Interviewer: The target is a YbhB/YbcL family Raf kinase inhibitor-like protein: MSFELKSSAFGEGQNIPKKYSCEGSDSSPDFSWGQPPAGTQEFVLIADDPDAPAGTWVHWVLYGIPGERRSLPEGISKGDQVSDGGVQGKNSFGFNGYGGPCPPHGKPHRYFFKLYALSKHLQATSPGMSKEQLLAAIQGAVLGETQLMGTFAR

The starting minibinder is: SLAADLRRALREEGEPAPPRVFKRFLRDKAAEIRRHGISDAELDDFLRFFEKRSAGYKEVDLSAFLRFFLAFMGVQ

Folding the sequences together gives this model.
């Protein structure tokens, strides 16, 4: 099995159920992935919407995920820490953790969940890193990446 | 515009601030929000969601949540 990000909640290009959006409980979806590149020490996950009117809207920043992990459970609590390892950064809503799709009424937006496999452990990482800070911190350490895209409209 | 007026008014608040400050800010602006075609029911829906999304935080970024409010309402 290759390094491929999947969710039981939706498939590639499929609708994200209301449960994971501002129209439901706003829970994070579950994810699973296959064998990462050899040498993977940690993972980073970033979710964003490039279709937002004001430019790319960051929905989730998650880092420090242990390299032995192959899944993330549904419903990761908002806040700084993830119970099974990892920390959460700041999204465009201004808090640490997952904020679900909440596009303006009208056309569906595309929501990209991108998983990065890293060759090293991130050092001295505190909660609350932005997407930009995190991408700068992982530069040169990415062994591979995979994504899952879902859509949502309201 | 509603967006410009709300951004201007929000500058009078210190941030970060407790979530209740943003809730009160929007409630204090309810008449202006209504004049721009956003019903009281729609505002109440947003405030219910805001309470869920801000739960557990002592302070939030008011500017970020104003951007979120405007996106929720489809206001540019």
């Amino acid at each position: 099995m290759s390094f491929e990000l999947k969710s039981s909640a939706f498939g590639e290009g499929q609708n994200i159920p209301k449960k994971y959006s501002c129209e439901g409980s706003d829970s994070s979806p579950d994810f699973s992935w296959g064998q990462p590149p050899a040498g993977t020490q940690e993972f980073v996950l970033i979710a964003d919407d490039p279709d937002a009117p004001a430019g790319t809207w960051v929905h989730w920043v998650l880092y420090g995920i242990p390299g032995e992990r192959r899944s993330l459970p549904e419903g990761i609590s908002k806040g700084d820490q993830v119970s099974d390892g990892g920390v959460q950064g700041k999204n465009s809503f201004g808090f640490n953790g997952y904020g679900g799709p909440c596009p303006p009424h009208g056309k569906p937006h595309r929501y990209f969940f991108k998983l990065y496999a890293l060759s090293k452990h991130l050092q001295a990482t505190s909660p609350g890193m932005s997407k930009e800070q995190l991408l700068a911190a992982i530069q040169g350490a990415v062994l591979g990446e995979t994504q899952l895209m879902g859509t949502f409209a309201r | 515009s509603l967006a410009a007026d709300l951004r201007r008014a929000l500058r009078e608040e210190g941030e970060p601030a407790p979530p209740r400050v943003f809730k009160r800010f929007l409630r204090d602006k309810a008449a202006e929000i209504r004049r721009h075609g956003i019903s009281d029911a729609e505002l109440d829906d947003f405030l219910r969601f805001f309470e869920k999304r801000s739960a557990g935080y002592k302070e939030v970024d008011l500017s970020a949540f104003l951007r979120f409010f405007l996106a929720f309402m489809g206001v540019q």

All structures and binding outcomes here are computed predictions, not laboratory measurements.

The first trial is p.Ala64Asn in the binder's fourth helix, where alanine grazes target Trp57, Ser92, Phe93 and Gly94. Would it bind better or worse?

Designer: Neither; it is predicted to bind about the same. Asparagine rests against target Phe93, apparently adding little. The starting sequence remains the working design.

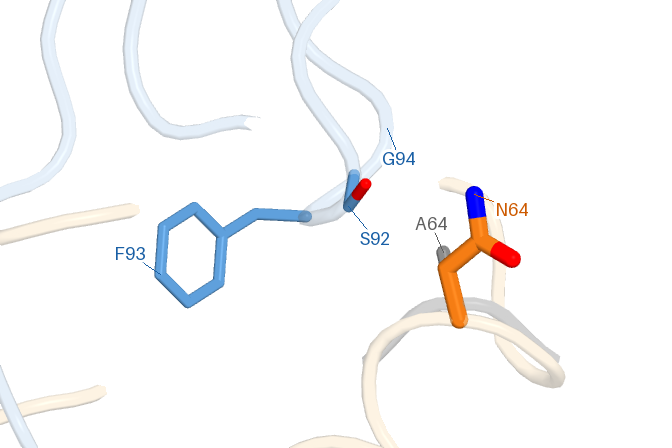
Binder p.Ala64Asn beside target Ser92, Phe93 and Gly94, with the old side chain gray, the new one orange and target residues blue. Dashes in these pictures mark polar contacts in a single prediction; the text goes by what most predictions agree on, which may be fewer bonds.

Interviewer: Next door, binder Phe65 leans on target Phe95. Is p.Phe65Arg a gain or a loss?

Designer: Seemingly neither; the prediction is a wash. Arginine hydrogen-bonds to the backbone of target Phe93, perhaps offsetting the lost ring contact, while binder Tyr57 leaves target Lys78. The mutation is not kept.

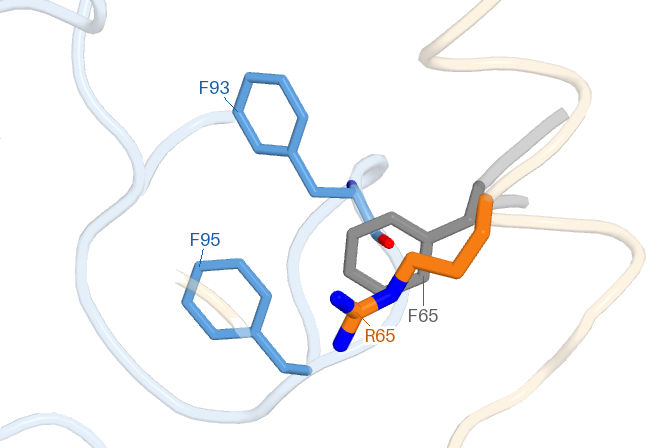
Binder p.Phe65Arg beside target Phe93 and Phe95.

Interviewer: In the third helix, binder Phe49 sits against target Cys22. Does p.Phe49His improve the fit?

Designer: Yes, predicted binding improves. Histidine keeps that contact and adds a hydrogen bond to the Cys22 backbone, although binder Tyr57 loses touch with target Lys78. A polar ring probably suits this loop's available backbone groups. This becomes the working design.

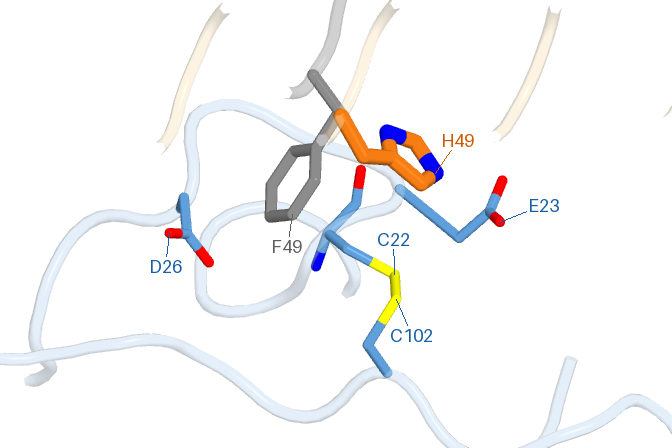
Binder p.Phe49His among target Cys22, Glu23, Asp26 and Cys102.

Interviewer: Binder Lys52 hydrogen-bonds to the backbone of target Cys22 and Gly24. Does p.Lys52Tyr reduce binding?

Designer: Yes, predicted binding falls sharply, and the variant cannot be placed reliably on the target. Lysine's flexible, charged tip may reach backbone carbonyls in a way a stiff ring cannot. Lysine stays.

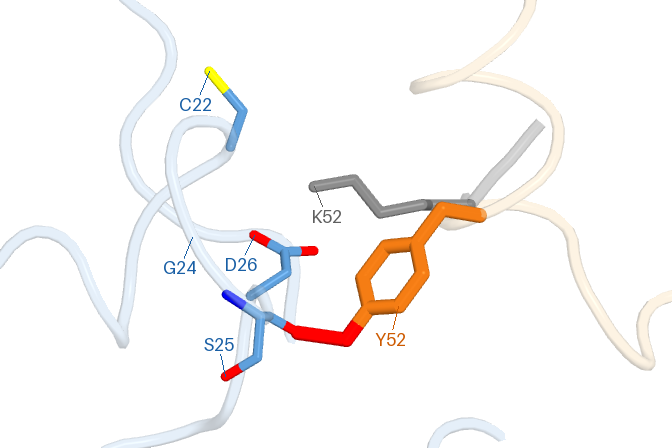
Binder p.Lys52Tyr near target Cys22, Gly24, Ser25 and Asp26.

Interviewer: Binder Arg53 forms a salt bridge with target Asp26, contacts Phe93, Phe95 and Gly99, and hydrogen-bonds to the Gly100 backbone. Binder Arg67 and Phe68 both touch target Trp57, with Phe68 also meeting Phe93 and Cys102. Would p.Arg53Lys + p.Arg67Ile + p.Phe68Arg be an upgrade?

Designer: No, a large predicted downgrade, so it is dropped. No dependable bound arrangement emerges. Putting a charge into the hydrophobic patch around binder position 68 is a plausible cause, but the mutations' effects cannot be separated.

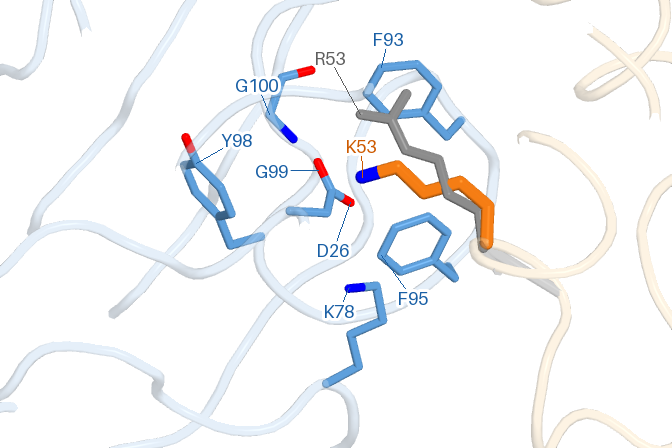
Binder p.Arg53Lys, laid onto the earlier design's pose, near target Asp26, Phe93, Phe95 and Gly100.

Interviewer: Binder Ala71, in the fourth helix, touches target Trp57. Is p.Ala71His a good idea or a bad one?

Designer: A good idea; predicted affinity rises greatly. Histidine still meets Trp57 and hydrogen-bonds to the backbone of target Cys102, while binder Gln76 gains contact with target Pro53. A polar side chain may suit this spot better than alanine, though that particular bond need not be the reason. The working design takes the mutation.

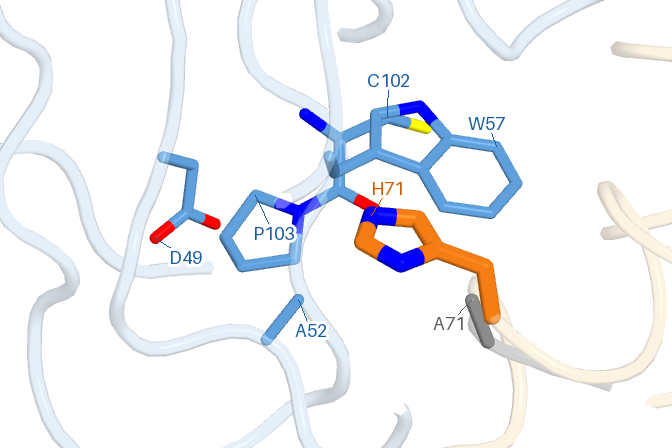
Binder p.Ala71His among target Ala52, Trp57 and Cys102.

Interviewer: Binder Arg53 now pairs with target Asp26 and lies against Phe93 and Phe95. Binder Tyr57, in a loop, only brushes Phe95, and binder Phe65 has no lasting contact. Would p.Arg53Lys + p.Tyr57Met + p.Phe65Ala bind better or worse?

Designer: Far better, by the prediction. Lys53 keeps the salt bridge, rests on target Asp26 and Phe93, and hydrogen-bonds to the Gly100 backbone. Met57 settles against target Phe95, while binder His49 loses its bond to Cys22. Slimmer side chains may fit more easily around the target's phenylalanines, but no single mutation can take the credit. All are carried forward.

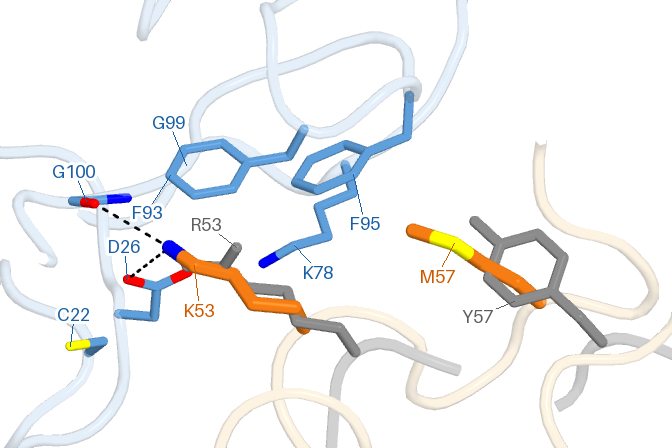
Binder p.Arg53Lys + p.Tyr57Met near target Asp26, Phe93, Phe95 and Gly100.

Interviewer: Binder Ser54, in the third helix, has no consistent partner on the target. Is p.Ser54Tyr a gain or a loss?

Designer: A gain, as modelled. Tyrosine lies against target Phe93 and Phe95 and hydrogen-bonds to the Phe93 backbone, and binder Lys53 picks up Phe95 too. The ring likely spans a gap that serine is too short to cross. It joins the working design.

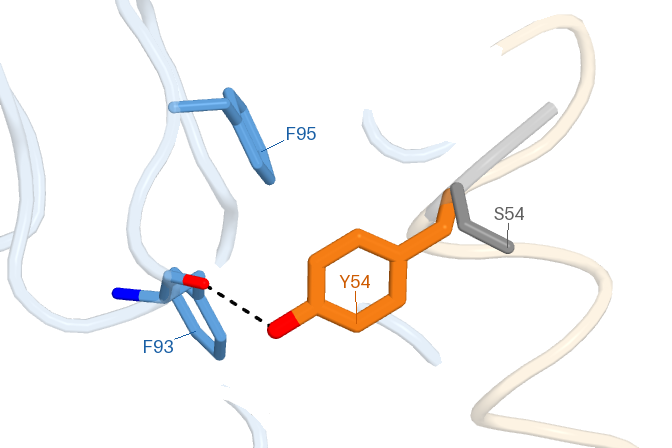
Binder p.Ser54Tyr beside target Phe93 and Phe95.

Interviewer: The binder's terminal Gln76 touches target Pro53 and hydrogen-bonds to its backbone. Does p.Gln76His improve complementarity?

Designer: No, predicted binding is essentially unchanged. Histidine only skims target Pro53 and Ala54, which suggests that glutamine's contacts at the chain end contribute little. Gln76 stays.

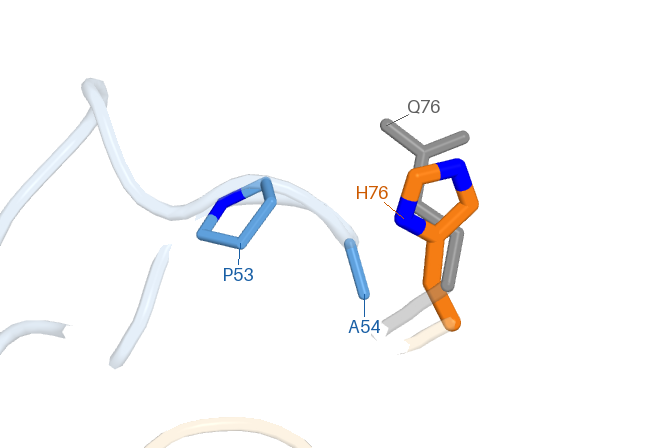
Binder p.Gln76His beside target Pro53 and Ala54.

Interviewer: Binder Lys53 has its salt bridge to target Asp26, its bond to Gly100 and its packing against Phe93 and Phe95. How about p.Lys53Val: good idea or bad?

Designer: Neither, really. Computed binding holds steady. Valine gives up both polar links but keeps the phenylalanine contacts, while binder His49 gains target Glu23 and binder Met57 gains target Lys78. Nonpolar packing may matter more than charge here, or the new contacts may compensate. The working design keeps lysine.

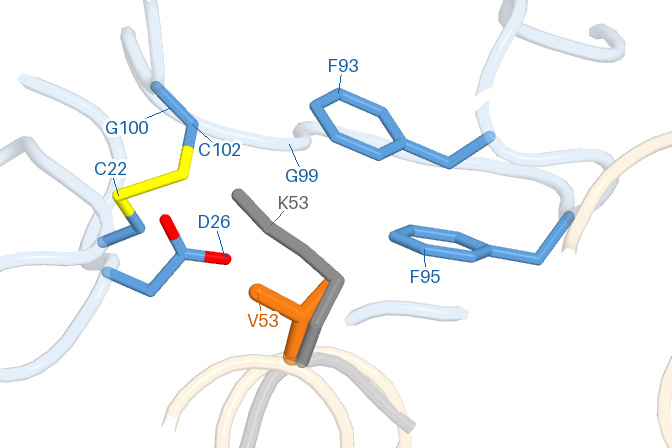
Binder p.Lys53Val among target Asp26, Phe93, Phe95 and Gly100.

Interviewer: Take that same lysine, plus binder Met57 on target Phe95, and binder Phe68 on target Trp57, Phe93 and Cys102. Does p.Lys53Thr + p.Met57Ser + p.Phe68Lys reduce binding?

Designer: Yes, a severe reduction is predicted, with no trustworthy placement of the binder. The set probably strips away too much nonpolar packing, and it again puts a charge at position 68, though the blame cannot be assigned to one mutation. None is kept.

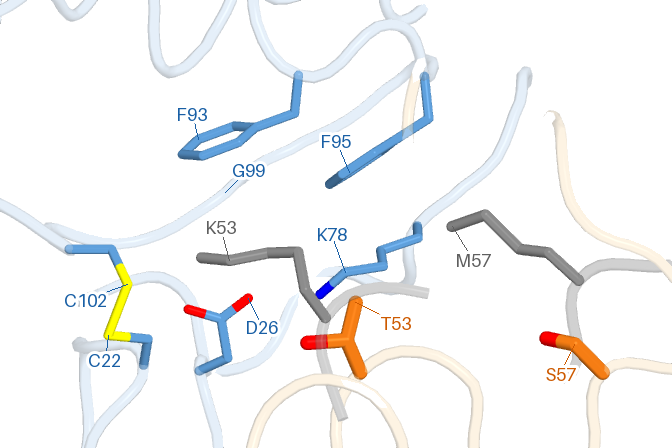
Binder p.Lys53Thr + p.Met57Ser near target Asp26, Lys78, Phe93 and Phe95.

Interviewer: Suppose only p.Phe68Tyr goes in, at that patch of target Trp57, Phe93 and Cys102. Is that an upgrade?

Designer: No, more of a wash in the prediction. Tyrosine meets the same residues, so the ring seems to do the work and the hydroxyl is simply tolerated. Phe68 remains.

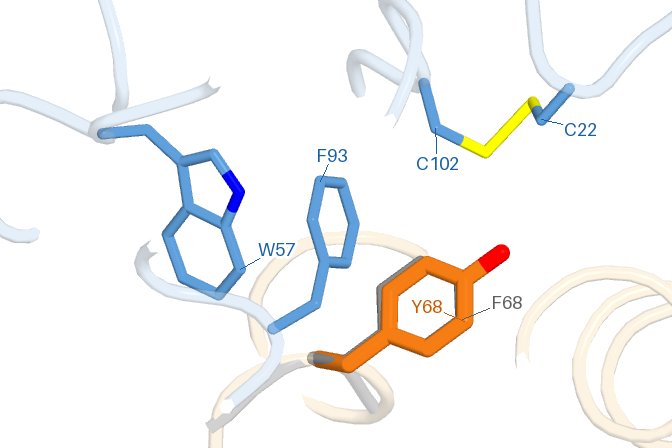
Binder p.Phe68Tyr among target Trp57, Phe93 and Cys102.

Interviewer: Back at binder Lys53, with its links to target Asp26, Phe93, Phe95 and Gly100, would p.Lys53Asn bind better or worse?

Designer: Worse than the working design, by the prediction. Asparagine makes only glancing contact with target Asp26, Lys78, Phe93 and Phe95. Short and polar, it seems to offer neither lysine's reach nor valine's hydrophobic surface. It is set aside.

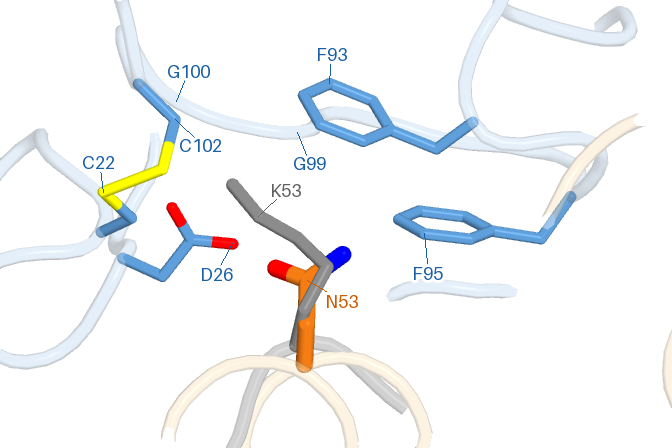
Binder p.Lys53Asn among target Asp26, Phe93, Phe95 and Gly100.

Interviewer: Binder Asp61, in a loop, grazes target Gly94. Binder Phe68 occupies its hydrophobic patch, and binder Phe72 lies against target Cys102 and Arg154. Is p.Asp61Glu + p.Phe68Met + p.Phe72Leu a gain or a loss?

Designer: A heavy predicted loss, and the bound position becomes uncertain. Methionine and leucine are still hydrophobic, so aromatic shape may matter, although the glutamate could also contribute. The working design is unchanged.

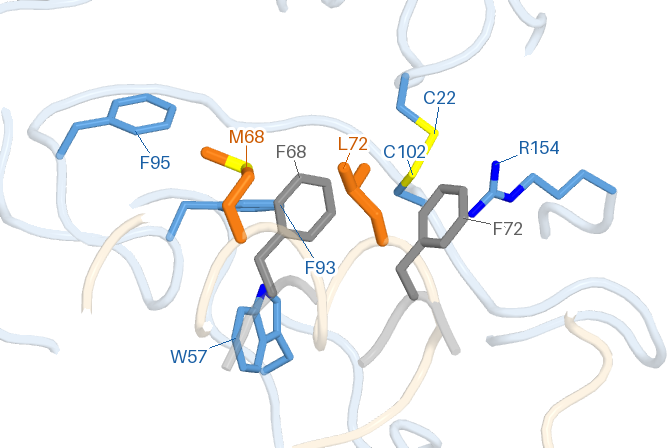
Binder p.Phe68Met + p.Phe72Leu near target Trp57, Phe93, Cys102 and Arg154.

Interviewer: Binder His71 touches target Ala52 and Trp57 and hydrogen-bonds to the Cys102 backbone. Does p.His71Ser improve the fit?

Designer: No, modelled binding is about the same. Serine keeps only the Trp57 contact. Binder Ala64 gains target Phe93, and binder Gln76 loses its bond to Pro53. Histidine's hydrogen bond therefore looks dispensable here, and the contacts do not explain why serine matches it when alanine, in an earlier design, falls so far short. His71 stays.

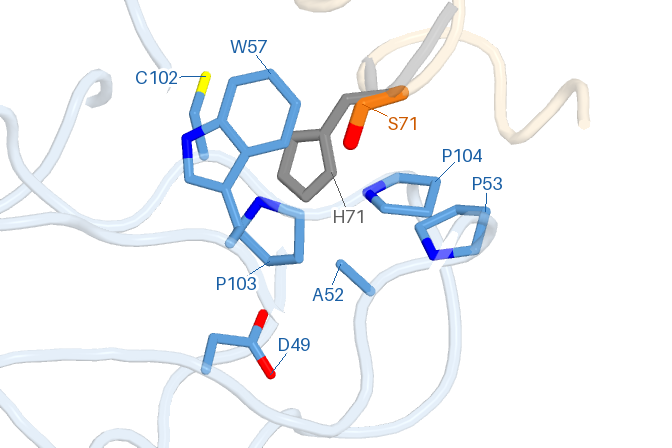
Binder p.His71Ser among target Ala52, Trp57 and Cys102.

Interviewer: Gly74, in the binder's tail, brushes target Pro53 and Pro104. Is p.Gly74Ser a good idea or a bad one?

Designer: Neither; binding is expected to hold steady. Serine rests on target Pro104, probably too small and peripheral a contact to matter. Glycine is retained.

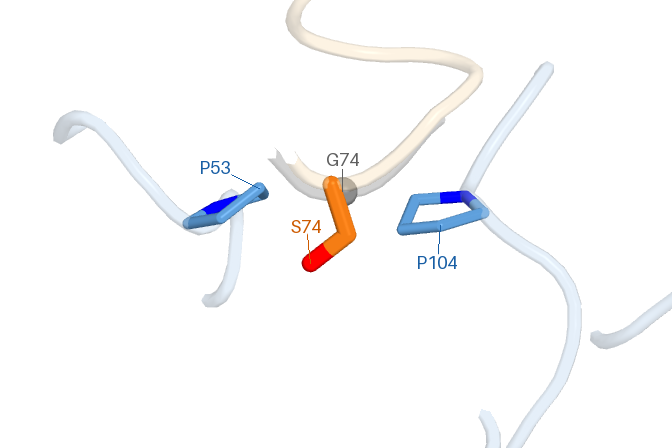
Binder p.Gly74Ser beside target Pro53 and Pro104.

Interviewer: Which design comes out best overall?

Designer: The one carrying p.Phe49His + p.Arg53Lys + p.Ser54Tyr + p.Tyr57Met + p.Phe65Ala + p.Ala71His. It is predicted to bind far better than the start, with a confidently modelled interface. Its sequence is: SLAADLRRALREEGEPAPPRVFKRFLRDKAAEIRRHGISDAELDDFLRHFEKKYAGMKEVDLSAALRFFLHFMGVQ

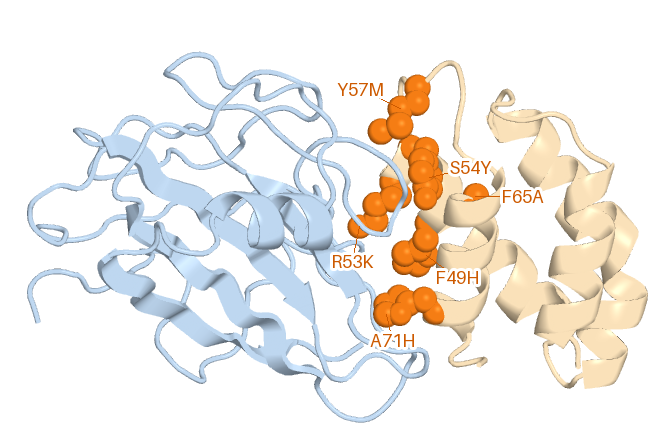
The final complex, with the target pale blue, the binder pale orange and side chains that differ from the start as orange spheres.

Interviewer: So what does this target want from a binder?

Designer: The predictions favor covering the target's aromatic residues, Trp57, Phe93 and Phe95, while offering hydrogen bonds to its loop backbones.

On the binder's third helix, that means histidine at 49 beside target Cys22 and Glu23, lysine at 52 for the Cys22 and Gly24 backbone, and tyrosine at 54 against Phe93 and Phe95. Position 53 appears to need nonpolar contact with those same rings, from lysine or valine. Methionine at binder position 57 and alanine at 65 are supported only together with Lys53.

On the fourth helix, the predictions favor phenylalanine or tyrosine at 68 and histidine or serine at 71, both against target Trp57. The best design also keeps Arg67 on that tryptophan and Phe72 on target Cys102 and Arg154, though neither is varied alone. The mutations at binder positions 64, 74 and 76 make little difference.

The predictions argue against tyrosine at 52, asparagine at 53, and combinations that remove the aromatic ring at 68.